Designing a nanobody against a Planctomycetota amidohydrolase

A tryptophan projects from a helix at the binding site of this Planctomycetota amidohydrolase, offering a broad aromatic surface to a nanobody of 120 residues. All structures and effects described here are what a structure prediction model expects, and real binding may differ.

Target sequence, possibly a single domain of the enzyme: MVEANDVERRITEELAHAWMVRTFVKHSPEAEDFPELMQVVRTIFDCSRAIEAREGNPEAMVAMLKKKLSKLRRAAEQFREDAPKASTHTNFVQAVISLDACIASLGRLAEVEIANLADSMGSADATPS

Starting nanobody: QVQLQESGGGSVQAGGSLRLSCVASGSVSNIKAMDWYRQAPGKQRELVAGITSLGAPFYGDFVKGRFTISRDNAKNTVYLQMDSLKPEDTAVYYCAAAQIISDDYVEDYWGHGTQVTVSS

Residues are numbered sequentially along each chain, without an antibody numbering scheme. The tryptophan is the target's W19, and the starting nanobody packs against it with K32 and A33 of CDR1 and V106 of CDR3. CDR2 lies against the target's T12, A16 and M20, while the nanobody's K32, D103 and D108 form salt bridges nearby. Each candidate carries one or more swaps in the nanobody and is compared with the parent sequence, the best design up to that point.

1. The swap D108K is predicted to diminish binding. In the parent sequence, this CDR3 aspartate forms salt bridges with the target's R22 and K26 and a hydrogen bond with its H27. With lysine, the model finds no reliable binding arrangement. The likely cause is charge reversal, which sets a positive side chain against a positive patch. D108 stays.

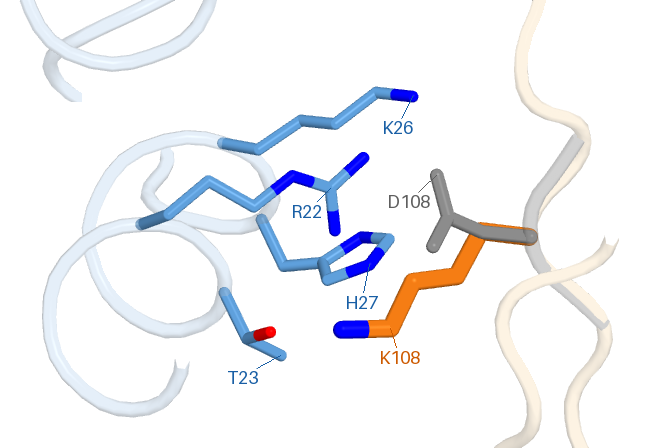
D108K overlaid on the parent's pose near target R22, K26 and H27, with the old side chain gray, the new one orange and target residues blue. Throughout, dashed lines are the polar contacts of just the one model drawn; only those that persist from model to model count as bonds in the text.

2. With A98L, the nanobody is expected to be a weaker binder. The CDR3 alanine only grazes the target's W19 and R22, and the leucine candidate cannot be placed with confidence. A light contact need not mean an empty pocket, and a longer side chain may crowd the interface or the loop itself. Alanine is retained.

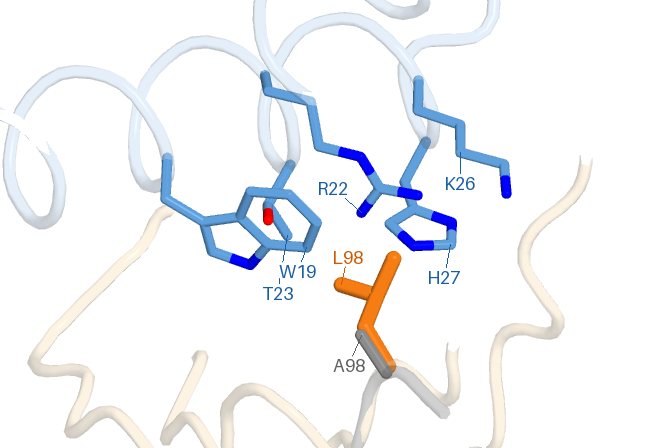
A98L superimposed on the parent's pose beside target W19, R22 and T23.

3. A56Y leaves predicted binding about the same. Alanine at this CDR2 position packs against the target's T12, and tyrosine extends the contact to R9 and E13. There is evidently room for a ring in the model, but touching more surface brings no clear gain, perhaps because these charged neighbors offer little hydrophobic burial. The swap is not kept.

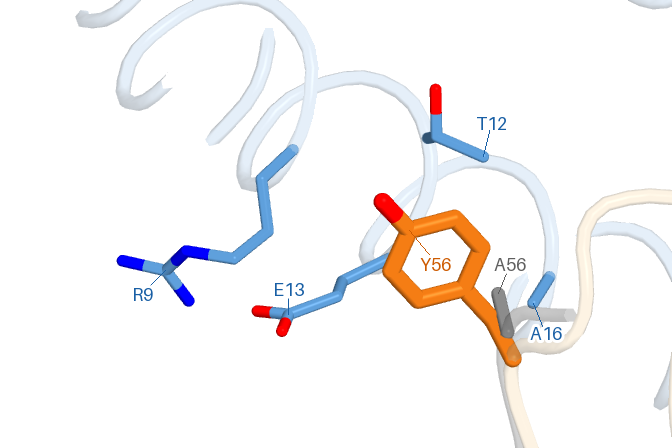
A56Y with target R9, T12, E13 and A16.

4. V106I is computed to be favorable. The CDR3 valine packs against the target's W19, R22 and F45 and makes a backbone hydrogen bond to its K26. Isoleucine keeps only the aromatic partners, W19 and F45. Elsewhere, the nanobody's F58 gains contact with W19, while its Q44 and D108 lose hydrogen bonds to the target's H89 and H27, respectively. A better nonpolar fit around the tryptophan plausibly outweighs these losses. This candidate becomes the parent sequence.

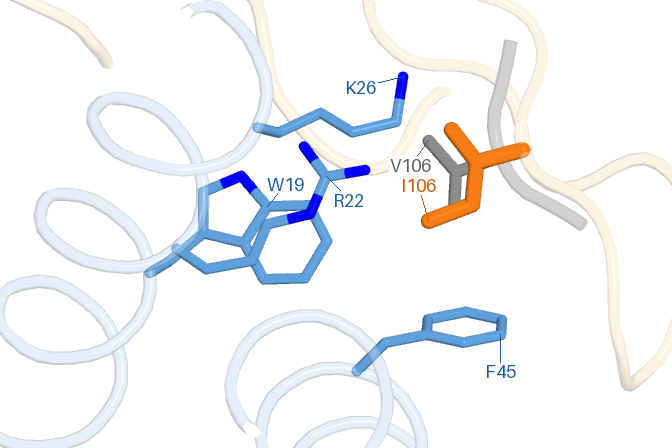
V106I among target W19, R22, K26 and F45.

5. F58Y is predicted to diminish binding sharply. The CDR2 phenylalanine lies against the target's A16, W19 and M20, a nonpolar patch, and the tyrosine candidate has no dependable pose. The added hydroxyl may be hard to accommodate with the surrounding nanobody residues as they stand. The parent sequence is unchanged.

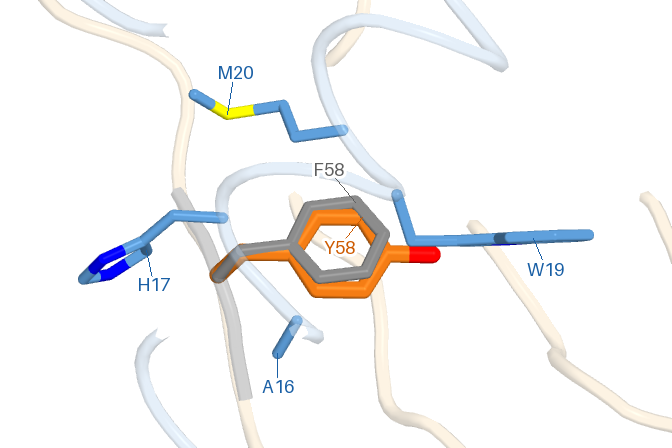
F58Y laid over the parent's pose near target A16, H17, W19 and M20.

6. Together, K32Y, A56V and Y105N are computed to be strongly unfavorable. In the parent sequence, K32 packs against the target's W19 and pairs with its E52, A56 rests on T12, and Y105 of CDR3 just brushes F45. No convincing complex is predicted after the swaps. Tyrosine cannot reproduce the lysine's salt bridge, which makes K32Y a suspect, but this candidate cannot separate the three effects. None is kept.

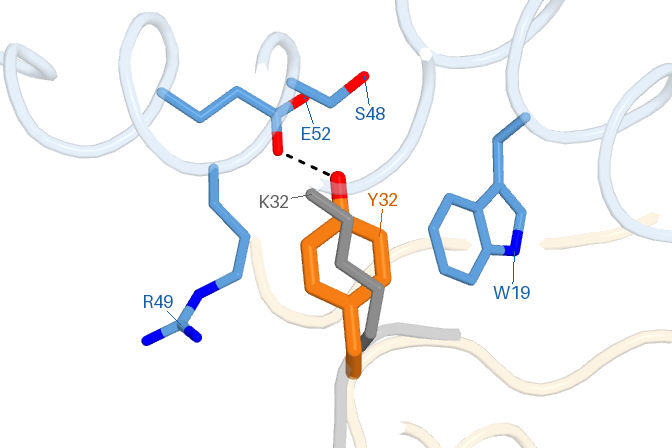
K32Y beside target W19, S48, R49 and E52.

7. The candidate carrying A56F, A98M and D104G is expected to be a much weaker binder. Of the original residues, A56 packs against the target's T12, while A98 and D104 lightly touch W19 and F45, respectively. The new pose is uncertain. Since position 56 accepts tyrosine, ring size alone is an unlikely explanation. Methionine may crowd position 98, as proposed for leucine, and glycine may loosen CDR3. All three swaps are dropped.

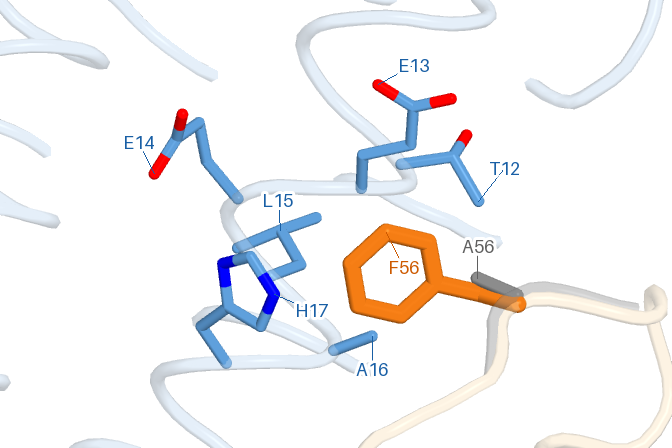
A56F shown on the parent's pose, along the target stretch from T12 to H17.

8. Combining K32V, A56R and F58I is predicted to diminish binding greatly, and the model no longer settles on a binding mode. Valine removes the charge that pairs with the target's E52, arginine puts a long charged chain where alanine meets T12, and isoleucine replaces the ring covering A16, W19 and M20. Any of these could contribute, and the parent sequence stands.

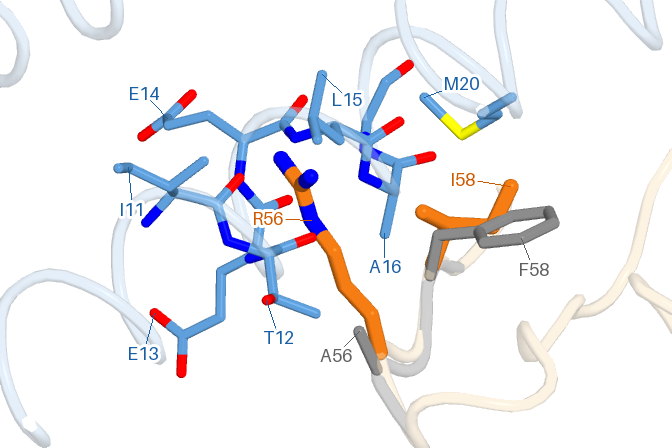
F58I and A56R overlaid on the parent's pose near target T12, E13, A16 and M20.

9. The set Y59I, S102I and D103I is computed to be unfavorable. Position 59 in CDR2 skims the target's M20 both before and after. In CDR3, S102 gives up a backbone hydrogen bond to the target's R49, and position 103 trades its salt bridge with that arginine for a backbone hydrogen bond. The nanobody's I106 also loses contact with W19. Nonpolar side chains seem poor partners for R49, although no single swap can be blamed. The set is discarded.

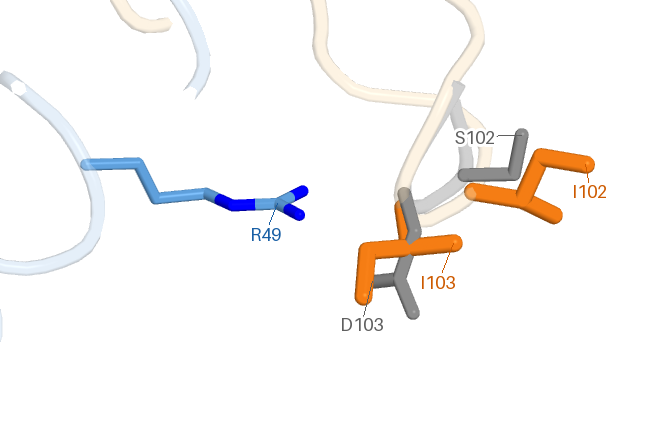
D103I and S102I next to target R49.

10. A much weaker binder is expected from K32R, L54I and I100M. In the parent sequence, K32 contacts the target's W19 and E52, L54 of CDR2 packs against T12, E52 and E55, and I100 of CDR3 against F45 and R49. Each swap preserves charge or nonpolar character, yet the candidate has no trustworthy pose. Side-chain shape may matter at one or more of these sites, and the swaps are not carried forward.

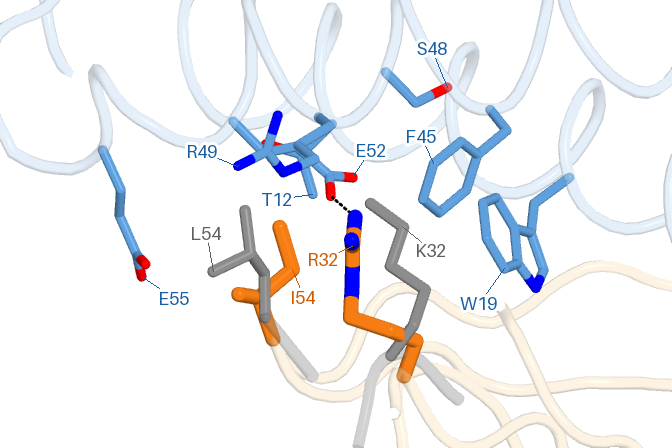
K32R and L54I with target T12, W19, E52 and E55.

11. P57L, F58N and D104S are jointly computed to be highly unfavorable. The nanobody's P57 only grazes the target's A16 and H17, and D104 grazes F45, whereas F58 packs against A16, W19 and M20. The candidate cannot be positioned reliably. Asparagine is a small, polar substitute for that ring, and losing proline could also relax CDR2, so the cause remains open. The parent sequence is retained.

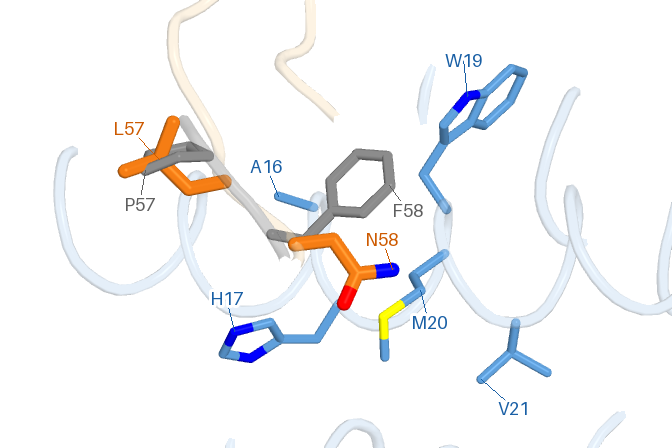
F58N and P57L superimposed on the parent's pose beside target A16, H17, W19 and M20.

12. The pair K32Y and A56V is predicted to diminish binding severely, again leaving the pose unresolved. This is candidate 6 without Y105N, so that swap is not needed for the decline. Loss of the lysine's contacts with the target's W19 and E52 is a plausible cause, but an effect of valine beside T12 cannot be excluded. Neither swap is kept.

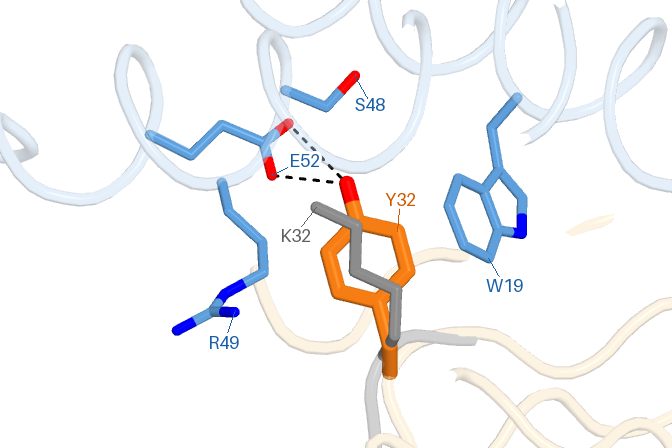
K32Y near target W19, R49 and E52.

13. I100V with D104T is predicted to boost binding. Valine packs against the target's F45 and R49 as isoleucine does, and threonine, like aspartate, only brushes F45. The nanobody's A56 loses its contact with T12. These contacts do not explain the gain, and neither swap is tested alone. Both enter the parent sequence.

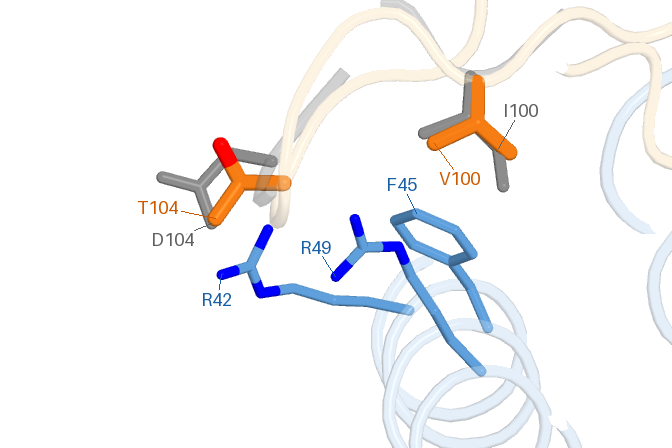
I100V and D104T with target R42, F45 and R49.

14. T52I is computed to be strongly unfavorable. The CDR2 threonine packs against the target's A16, and with isoleucine the model gives no credible complex. The larger side chain may not fit among its present neighbors, or the loop may depend on the threonine hydroxyl in this setting. The parent sequence does not change.

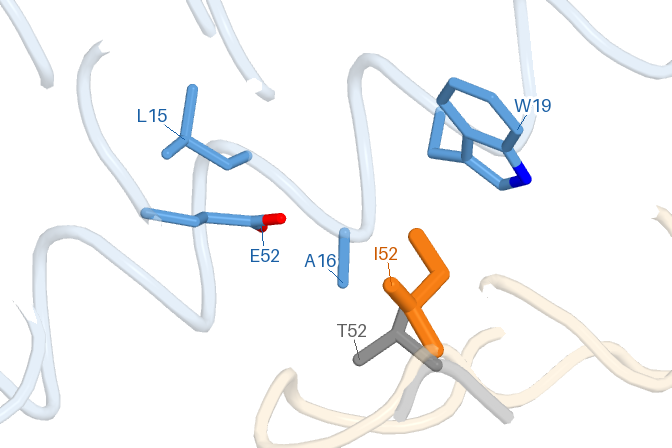
T52I laid over the parent's pose near target L15, A16, W19 and E52.

15. With T52I, F58Y and Y105E, the nanobody is expected to be a stronger binder. I52 keeps the contact with the target's A16 and reaches W19. Y58 covers A16, W19 and M20, where the parent's phenylalanine now covers only the last two. Position 105 still just skims F45, while the nanobody's L47 and A56 regain contact with M20 and T12, respectively. T52I and F58Y are each strongly unfavorable as single swaps in the model, so their effects appear to depend on context. They may fit together around W19, but Y105E could contribute, and F58Y alone was tested in an earlier parent. All three are kept.

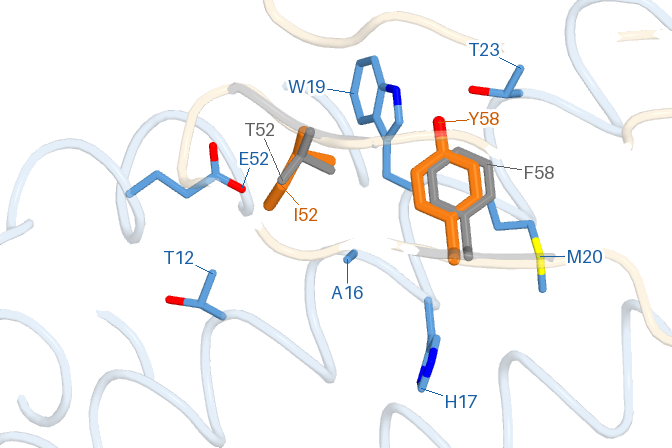
F58Y and T52I with target A16, W19 and M20.

The best design is candidate 15, which carries T52I, F58Y, I100V, D104T, Y105E and V106I. It is expected to be a much stronger binder than the starting nanobody, and its interface is predicted with confidence.

Final nanobody: QVQLQESGGGSVQAGGSLRLSCVASGSVSNIKAMDWYRQAPGKQRELVAGIISLGAPYYGDFVKGRFTISRDNAKNTVYLQMDSLKPEDTAVYYCAAAQVISDTEIEDYWGHGTQVTVSS

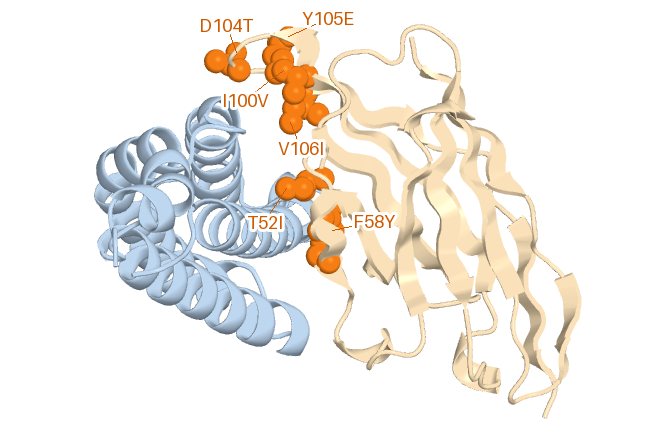
The whole final complex, with the target pale blue, the nanobody pale orange and side chains that differ from the start as orange spheres.

For this target, the predictions favor close nonpolar packing around W19 and its neighbors A16, M20 and F45. On the nanobody, that means isoleucine at 106, valine at 100 (introduced with threonine at 104), and isoleucine at 52 with tyrosine at 58 (introduced with glutamate at 105). A33 and L54, along with framework residues Y37, L47 and W110, complete the packing. Around this core, the favored designs keep complementary charges, with the nanobody's K32 facing the target's E52, D103 facing R49, and D108 facing K26.

The predictions argue against a positive charge at 108, a bulky residue at 98, and T52I or F58Y alone. Every candidate that replaces K32 or D103, or removes the ring at 58, also fares worse in the model, although always with other swaps present. Extra contact, as with tyrosine at 56, is not enough by itself to improve predicted binding.